The target is a tetratricopeptide repeat protein from Bacteroidales, whose residues appear here without a prefix: MKERIRNLLSTERADEAIAELDAFRNAGGSMDDELFYLLGNAWRKKGNWQMAMNNYLEAVHLNPGSPAQQALDIANEILDFYNKDMYNQ

The starting antibody Fv, numbered sequentially along its heavy (H:) and light (L:) chains, is: VH: QVELVQSGAEVKKPGESLKISCKGSGYNINDYFFGWVRQAPGKGLEWMGIINLESDTTRYSPSFQGQVTISADKSISTAYLQWSSLKASDTAMYYCATFNIDLFALEYWGQGTLVTVSS VL: DIALTQPASVSGSPGQSITISCTGTSSDVGKRIIVSWYQQHPGKAPKLMIYDNVLRPSGVSNRFSGSKSGNTASLTISGLQAEDEADYYCSSVDLKRSFLVFGGGTKLTVL

In silico complex, binder last:
């Protein structure tokens, strides 16, 4: 599943990646830190920074060594530096 | 289509001033930061710094802080790199590039501006 | 601070697969970094080949793939072609110092 989600993201199919991850979770699947990171990346690809950051926070909560921490740090830097209508500034 | 067009090659003497430009087109540049990258002859890429064209907010690499000025004119979608007094060691190719926050990477690059500083 | 170490050169024959490494200076920092890869032919501007460790921008051949394990990111080129002969740079965001950092670059020679 993770490899399939990565392939969807690299082929600009973020909507399908979100749908598959939502279906997995709705079916009672257990989300690990890597799946939360991928879901965050999918929402970032769609430009929804609120959803992206929420999922990155879940990934970091499960694994402090996740690359989601750097993704959060970059997102916060962009919000402070780049005046755009982002929810978390 | 996104395009970054840089000003033409420059031949200068030590002590002269210089301002080179990078003009963006084909997208909403308010969504990107413009970065400057130096490449000395036969050497690797060196990050110099970045500017948000909308706010004029800049961040310099420590190696280039106080050595160059990065500025912008958002009305013409243009970023600038400027020296008050060139040195021979400033001889290099200078690229501008856009940092895309969706990619966390330098997505589009200008063609480069060769600056030659010789006595 | 983040430093990215690349081999100075790698070589391969047409049709082979080759891998270029990019190693962070610290295990903890290197595990967290998000790496992009750039290809540069002589006299040309760099081109983004891989972002977010593993993703390809639109228009980049699937012969190029990225991976990351621990503090080492890798660019793999399969089905090596003469046109792949270029310099390759890894890069990461470095928010504490310069915003961004490049590796030293790797010259790929196709024999």
């Amino acid at each position: 599943m993770k490899e399939r989600i990565r392939n969807l993201l690299s082929t600009e199919r973020a909507d399908e990646a979100i749908a598959e991850l939502d279906a997995f979770r709705n079916a009672g699947g257990s989300m690990d830190d890597e799946l939360f990171y991928l879901l965050g990346n999918a929402w970032r690809k769609k430009g929804n920074w609120q959803m992206a950051m929420n999922n990155y926070l879940e990934a970091v909560h499960l694994n402090p060594g996740s690359p989601a921490q750097q993704a959060l740090d970059i997102a916060n830097e962009i919000l402070d530096f780049y005046n755009k209508d982002m929810y978390n500034q | 289509q996104v395009e970054l067009v840089q000003s033409g090659a420059e031949v200068k003497k030590p002590g002269e001033s210089l301002k080179i430009s990078c003009k963006g087109s084909g997208y909403n540049i308010n969504d990107y930061f413009f970065g400057w990258v130096r490449q000395a002859p036969g050497k690797g890429l060196e990050w110099m710094g970045i500017i948000n064209l909308e706010s004029d907010t800049t961040r310099y690499s420590p190696s280039f802080q106080g050595q160059v000025t990065i500025s912008a004119d958002k009305s013409i979608s243009t970023a600038y790199l400027q020296w008050s007094s060139l040195k021979a060691s400033d001889t290099a190719m200078y690229y501008c590039a856009t940092f895309n926050i969706d990619l966390f990477a330098l997505e589009y690059w200008g063609q480069g501006t060769l600056v030659t500083v010789s006595s | 601070d983040i430093a990215l170490t690349q081999p100075a050169s790698v070589s391969g024959s047409p049709g082979q697969s080759i891998t270029i490494s990019c190693t962070g200076t610290s295990s903890d920092v290197g595990k967290r970094i998000i790496v992009s890869w750039y290809q540069q032919h002589p006299g040309k501007a760099p081109k983004l080949m891989i972002y977010d460790n593993v993703l390809r921008p639109s228009g980049v051949s699937n012969r190029f793939s990225g991976s990351k394990s621990g503090n080492t990111a890798s660019l793999t080129i399969s089905g090596l072609q003469a046109e792949d002969e270029a310099d390759y740079y890894c890069s990461s965001v470095d928010l504490k110092r310069s915003f961004l950092v490049f590796g030293g670059g790797t010259k790929l020679t196709v024999l």

All structures of the complex are computer models, and every outcome drawn from them is a prediction rather than a measurement.

## Variant 1: H:S55N

What happens when H:S55N replaces a small hydroxyl with an amide in CDR-H2? The variant ranks about the same, and the starting design remains the parent sequence. Neither version can be placed reliably on the target, so there are no trustworthy contacts to compare.

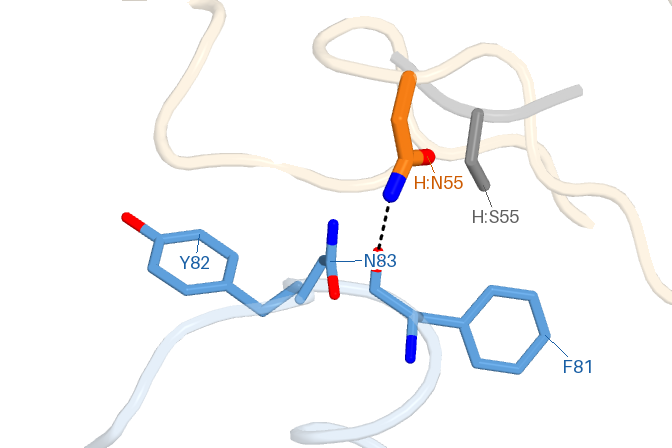
H:S55N near target Phe81, Tyr82 and Asn83, with the old side chain in gray, the new one in orange and target residues in blue. Only one of the repeated predictions is pictured each time, with dashes for its possible hydrogen bonds; the description keeps to bonds found in a majority of the models.

## Variant 2: H:F33M

Does it matter if H:F33M trades an aromatic ring in CDR-H1 for flexible methionine? The ranking hardly moves, and the edit is left behind. The binding geometry is uncertain with either residue, so the tie says little about what this position needs in a settled interface.

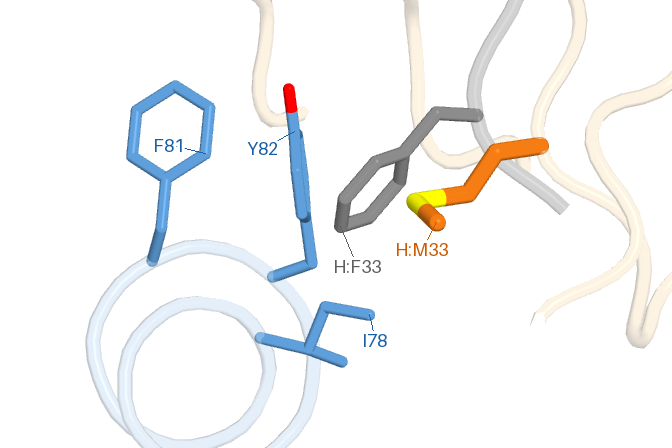
H:F33M beside target Ile78, Phe81 and Tyr82.

## Variant 3: H:N52L

How does the design fare when H:N52L makes a polar CDR-H2 residue hydrophobic? It ranks better and becomes the parent sequence. With H:Asn52 the complex had no dependable arrangement, whereas H:Leu52 rests against Phe81 and Tyr82 on a target helix. Leucine is roughly the shape of asparagine but has no amide in need of hydrogen bonds, which probably suits those aromatic rings.

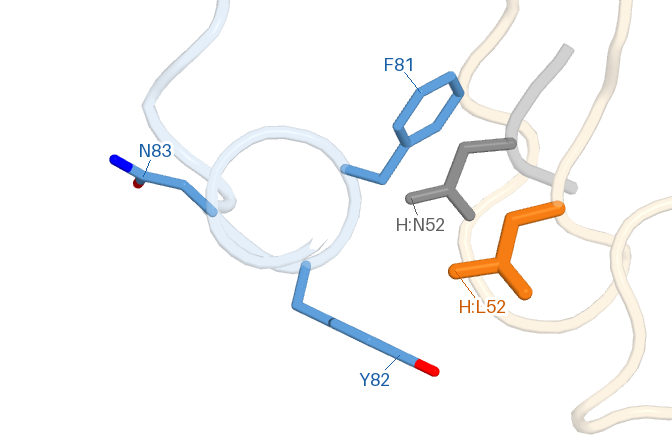
H:N52L with target Phe81, Tyr82 and Asn83.

## Variant 4: H:D102L + L:I34L

What comes of placing leucine in both CDR-H3 and CDR-L1 with H:D102L + L:I34L? The pair ranks far better, and both edits carry forward. H:Leu102 keeps the backbone hydrogen bond that aspartate made to target Arg44 and now also lies against that arginine. Although Arg44 is positive, the aspartate formed no salt bridge with it, so a nonpolar side chain may be easier to bury here.

L:Leu34 retains isoleucine's backbone hydrogen bond to Gln70 and its contact with Gln70 and Ala71, but leaves Pro67. Elsewhere, H:Phe104 reaches Ile78, while L:Asp52 loses its hydrogen bonds to Tyr37 and Asn41. This comparison alone cannot divide the credit between the edits.

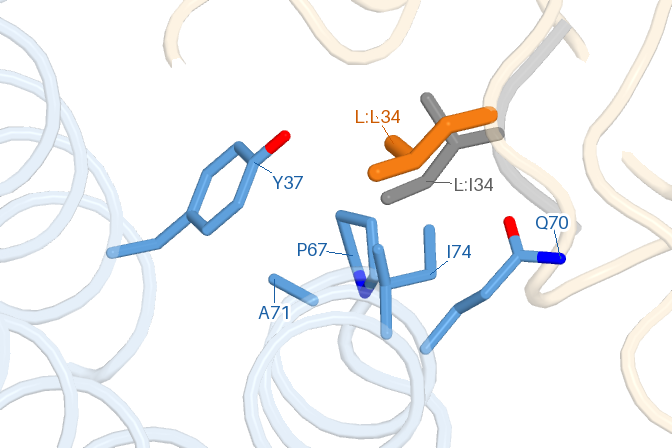
L:I34L among target Tyr37, Pro67, Gln70, Ala71 and Ile74.

## Variant 5: H:S55K

Is there any effect from H:S55K, which brings a long, positive side chain to CDR-H2? It is predicted to be harmless but no help, so the parent sequence stays. H:Ser55 forms a hydrogen bond with the backbone of target Phe81, while lysine only grazes that residue. The tie suggests that the serine's bond contributes little.

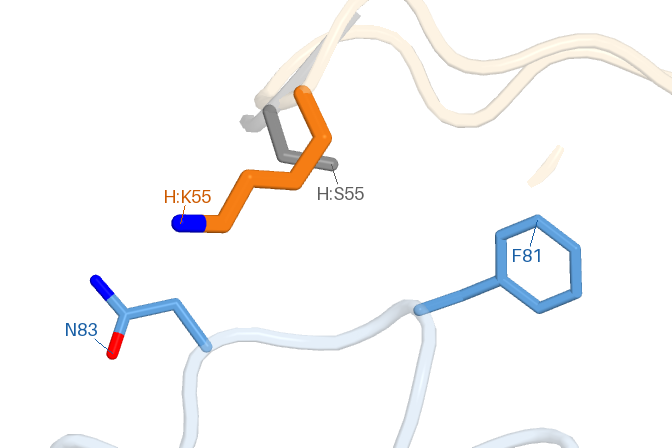
H:S55K near target Phe81 and Asn83.

## Variant 6: H:S55N

How does H:S55N fare now that the parent sequence carries three new leucines? This time it ranks better and is kept. Like serine, H:Asn55 hydrogen-bonds to the backbone of target Phe81, and on the other chain L:Leu55 gains contact with Ser10. These contacts do not clearly explain the gain. The contrast with variant 1 suggests that an edit's value may show only once the rest of the interface is in place.

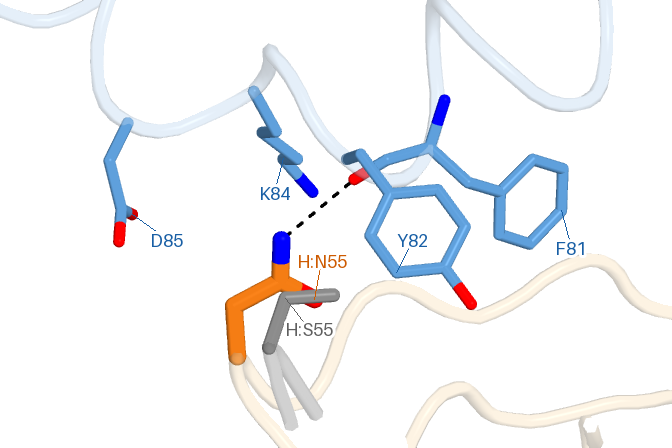
H:S55N alongside target Phe81, Tyr82, Lys84 and Asp85.

## Variant 7: L:F99Y

What does L:F99Y do by adding a hydroxyl to a ring in CDR-L3? The edit is predicted to be harmful and is dropped. Either ring sits against target Glu77 and Phe81. However, H:Asn55 loses its bond to Phe81 and L:Leu95 leaves Ile74, even as L:Ile33 and L:Leu34 gain interactions with Gln70. The hydroxyl finds no bonding partner on the target, and making room for it may shift the interface.

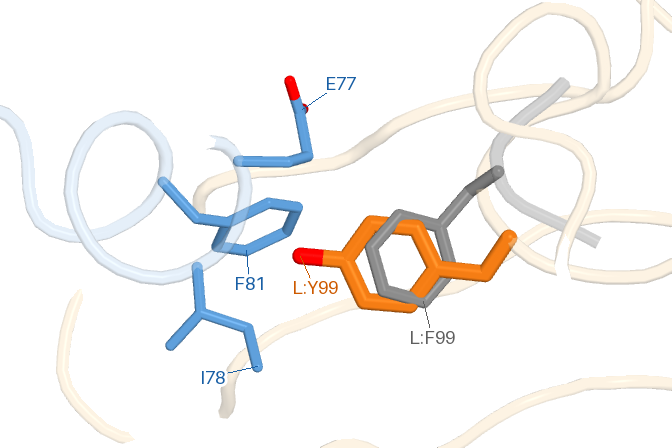
L:F99Y with target Glu77, Ile78 and Phe81.

## Variant 8: L:Y51D

How does a negative charge in the light-chain framework, from L:Y51D, affect the design? It ranks worse, so tyrosine stays. L:Tyr51 only brushes target Lys45, whereas aspartate forms a salt bridge with it. Meanwhile L:Arg32 loses contact with Gln69. Charged groups must shed water to pair up, and this bridge may not repay that cost along with the loss of the ring.

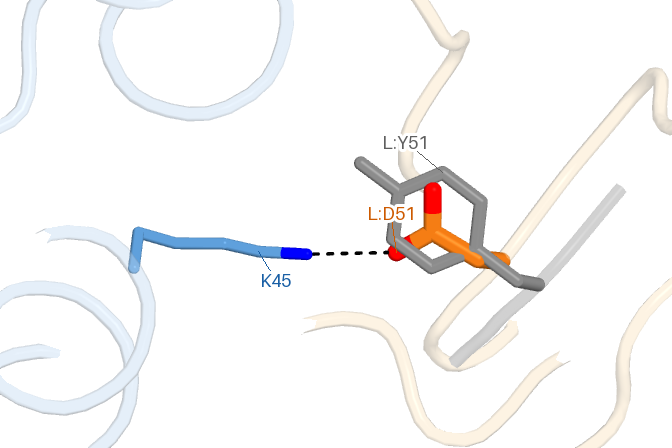
L:Y51D next to target Lys45.

## Variant 9: H:R59Y

What if H:R59Y exchanges a positive CDR-H2 residue for an aromatic one? The variant ranks far worse and is discarded. H:Arg59 makes a salt bridge with target Glu77 and touches Phe81, and tyrosine preserves only the latter contact. L:Leu55 also leaves Ser10, and new interactions elsewhere with Tyr82 and Gln70 do not compensate. The missing charge pair is the likeliest cause.

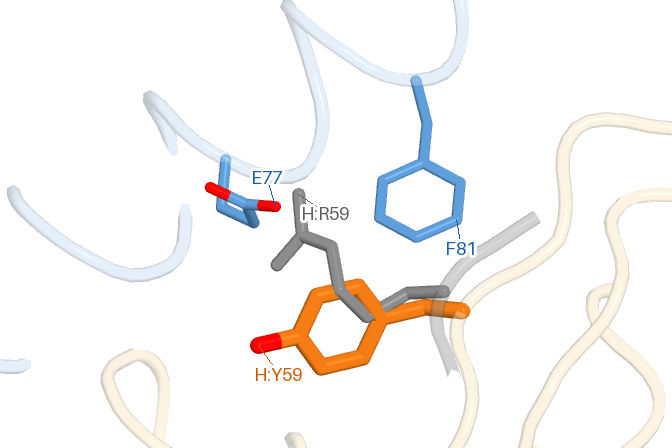
H:R59Y beside target Glu77 and Phe81.

## Variant 10: H:F33I + H:I101R

What follows when H:F33I + H:I101R removes a ring from CDR-H1 and adds a charge to CDR-H3? Together they rank worse, and neither is kept. H:Phe33 spans target Ile78, Phe81 and Tyr82, but isoleucine no longer reaches Ile78. H:Arg101 maintains the old contacts with Trp49, Ile78 and Tyr82 and adds hydrogen bonds to Tyr82 and Gln89.

Elsewhere, interactions with Tyr82 and Gln70 appear and contact with Ser10 disappears. Thinner coverage of Ile78 or a charge on a hydrophobic patch could outweigh the new bonds, but the effects of the edits cannot be separated.

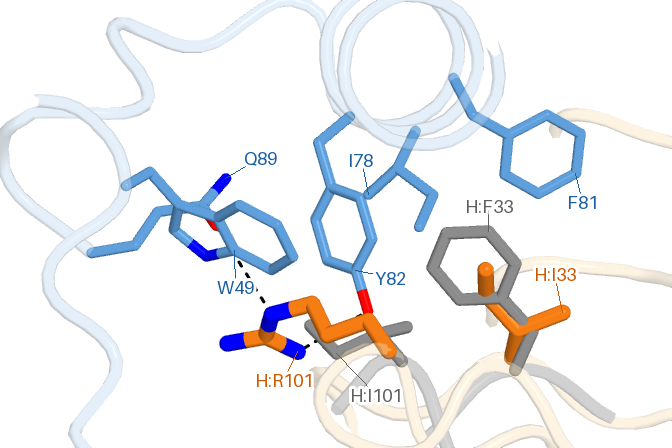
H:F33I + H:I101R among target Trp49, Ile78, Phe81, Tyr82 and Gln89.

## Variant 11: L:L34I

Does restoring the original CDR-L1 isoleucine with L:L34I make a difference? It ranks worse, and the parent sequence keeps leucine. Both isomers contact target Gln70 and Ala71, and isoleucine makes a backbone hydrogen bond to Gln70 that the current parent sequence lacks. Yet H:Phe104 loses the Ile78 contact it gained in variant 4. Leucine thus appears useful in its own right, perhaps because its branching lets CDR-H3 sit more snugly.

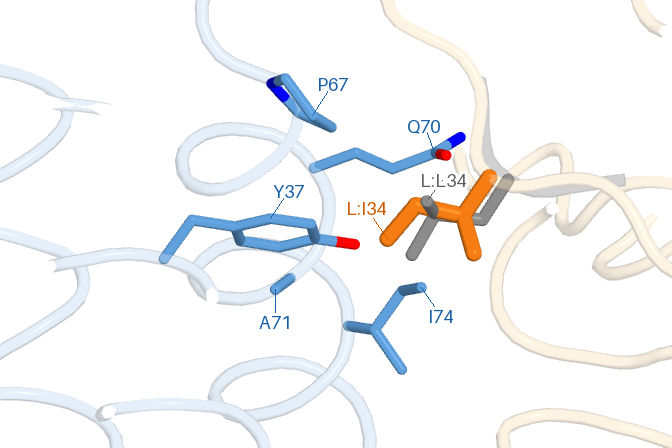
L:L34I with target Tyr37, Pro67, Gln70, Ala71 and Ile74.

## Variant 12: H:F99V

What is the effect of shrinking a CDR-H3 side chain with H:F99V? It is predicted to be very harmful and is not carried forward. H:Phe99 makes only glancing contact with target Ile78, and valine has no consistent contact at all. The losses spread further: H:Phe104 leaves Ile78, L:Phe99 leaves Phe81, and L:Leu34 trades its packing against Gln70 for a backbone hydrogen bond. The ring probably props up neighboring loops, a role that its direct contact understates.

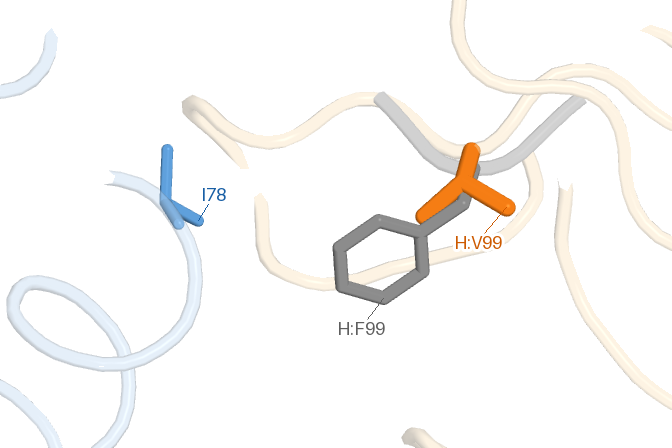
H:F99V near target Ile78.

## Variant 13: H:I101W

How does CDR-H3 respond when H:I101W installs a much larger hydrophobic residue? The design ranks far worse, so isoleucine remains. H:Ile101 fits against target Trp49, Ile78 and Tyr82, while tryptophan loses Tyr82. Its bulk may be a poor match for this site. Still, H:Asp31, H:Leu102 and L:Leu34 all gain interactions, so the contacts alone do not explain the size of the drop.

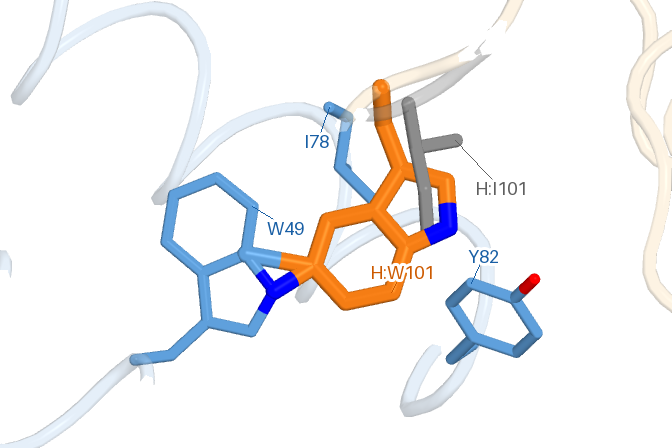
H:I101W beside target Trp49, Ile78 and Tyr82.

## Variant 14: L:F99V

What happens when L:F99V puts a short, branched residue in CDR-L3? The result ranks far worse than the parent sequence and is set aside. L:Phe99 lies across target Glu77 and Phe81, whereas valine makes no lasting contact with the target. Taken with L:F99Y, this suggests that the position needs the reach of a ring without an added polar tip.

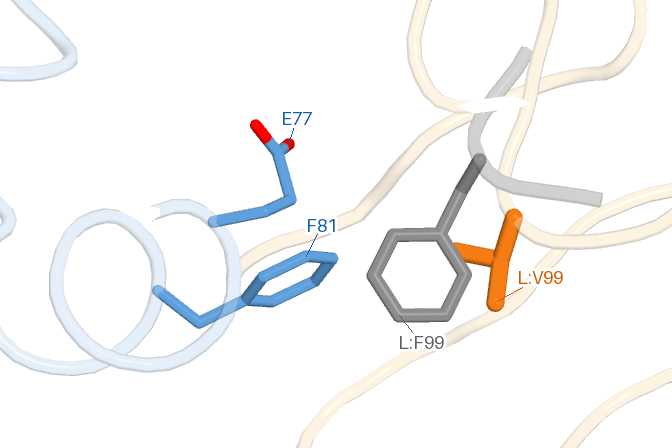
L:F99V with target Glu77 and Phe81.

## Variant 15: L:L95T

How does a smaller, more polar CDR-L3 residue perform in L:L95T? The edit is predicted to be helpful and joins the parent sequence. Threonine touches target Asp73, Ile74 and Glu77, just as leucine did. In the heavy chain, H:Phe99 now settles against Ile78 and H:Leu103 against Lys45. A compact side chain with a hydroxyl may suit this partly acidic surface and allow CDR-H3 to move closer.

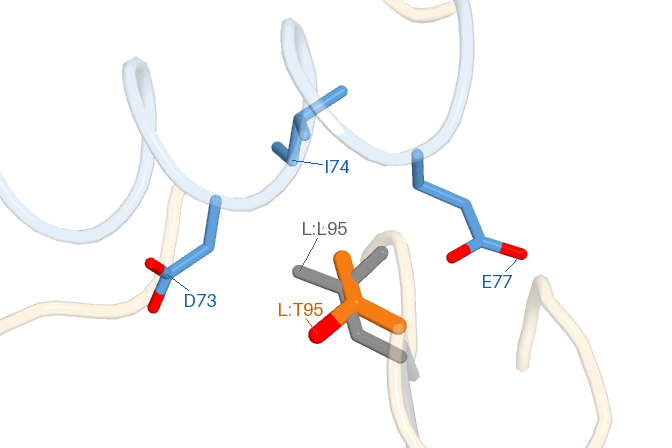
L:L95T alongside target Asp73, Ile74 and Glu77.

## Variant 16: L:V93L

Does one extra carbon in CDR-L3, added by L:V93L, change the ranking? The variant ranks worse, and valine is retained. Both residues contact target Ile74 and hydrogen-bond to Gln70 through their backbone. CDR-L1 gains interactions with Gln70, but H:Phe99 loses Ile78, H:Ile101 loses Tyr82 and H:Leu103 loses Lys45. The longer side chain may tilt the binder and lift CDR-H3 away.

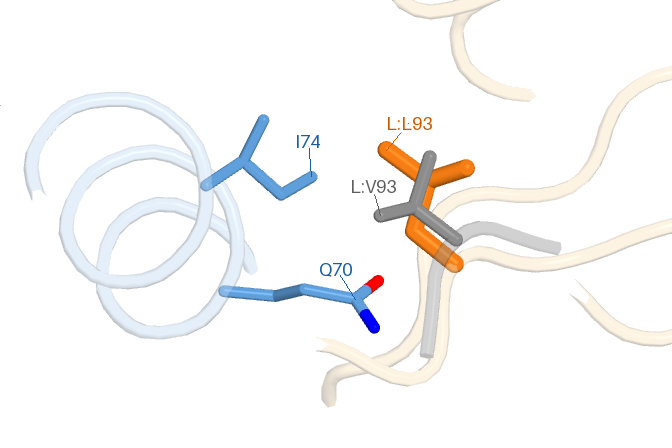
L:V93L next to target Gln70 and Ile74.

## Variant 17: H:E54R

What results from reversing a CDR-H2 charge with H:E54R? The ranking is essentially unchanged, and the parent sequence stands. H:Glu54 has no persistent partner on the target, while arginine reaches Tyr82. The backbone hydrogen bond to that tyrosine passes from H:Asn30 to H:Asp31, H:Ile101 loses touch with it, and H:Phe99 leaves Ile78. The gains and losses appear to cancel.

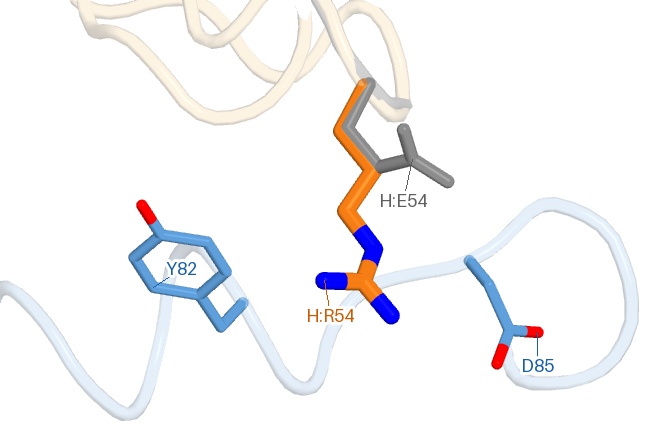
H:E54R near target Tyr82 and Asp85.

## Variant 18: H:L102F + L:D52Y

How do aromatic rings in CDR-H3 and CDR-L2 fare in H:L102F + L:D52Y? The combination ranks far worse, and both edits are dropped. In the parent sequence, H:Leu102 rests against target Gly47 and Trp49 and bonds through its backbone to Arg44, which also forms a salt bridge with L:Asp52. After the edits, the binder has no reliable placement. Loss of the bridge or crowding by the rings could be responsible, but neither edit can be singled out.

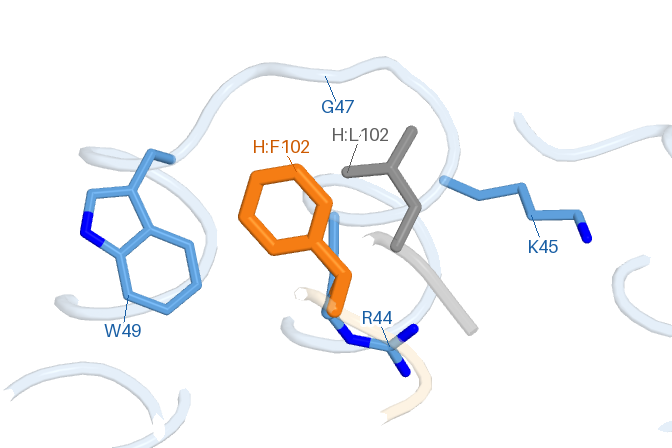
H:L102F among target Arg44, Lys45, Gly47 and Trp49.

## What the predictions favor

The best design carries H:N52L + H:S55N + H:D102L + L:I34L + L:L95T. It ranks far better than the start and has a confidently modeled interface.

Its sequence is: VH: QVELVQSGAEVKKPGESLKISCKGSGYNINDYFFGWVRQAPGKGLEWMGIILLENDTTRYSPSFQGQVTISADKSISTAYLQWSSLKASDTAMYYCATFNILLFALEYWGQGTLVTVSS VL: DIALTQPASVSGSPGQSITISCTGTSSDVGKRILVSWYQQHPGKAPKLMIYDNVLRPSGVSNRFSGSKSGNTASLTISGLQAEDEADYYCSSVDTKRSFLVFGGGTKLTVL

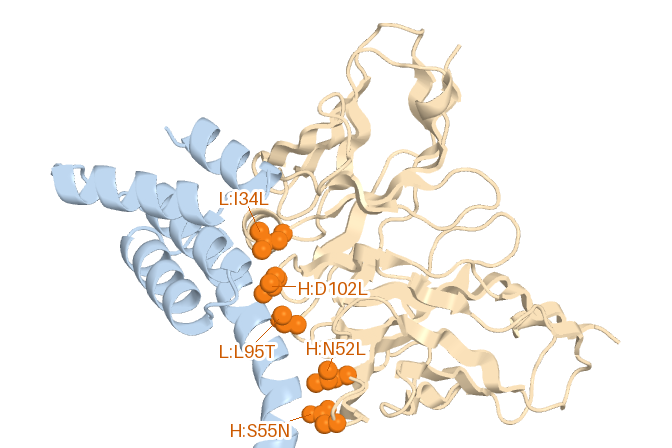
The whole final complex, with the target in pale blue, the binder in pale orange and side chains that differ from the start as orange spheres.

The predictions favor close-fitting hydrophobic cover for the target's helical surface at Trp49, Ile74, Ile78, Phe81 and Tyr82. The rings of H:Phe33, H:Phe104 and L:Phe99 supply it together with the medium-sized H:Leu52 and H:Ile101, while H:Phe99 seems to brace the arrangement. Leucine is preferred to isoleucine at L:34, against Gln70 and Ala71. H:Leu102 covers Gly47 and Trp49, though its contribution is never tested alone.

Around that core, the models favor positive H:Arg59 opposite Glu77 and the amide of H:Asn55 at the backbone of Phe81. The best design also keeps negative L:Asp52 opposite Arg44. Near Ile74, the compact L:Val93 and L:Thr95 each rank better than leucine.

The changes to avoid, by these predictions, are shrinking H:Phe99 or L:Phe99 to valine, adding a hydroxyl to L:Phe99, adding bulk at H:101 or L:93, and giving up the charge of H:Arg59. A new polar bond is no guarantee of improvement, since L:Tyr51 ranks better than an aspartate that pairs with Lys45. Each edit is best judged across the whole modeled interface, especially by whether CDR-H3 stays seated against Ile78 and Tyr82.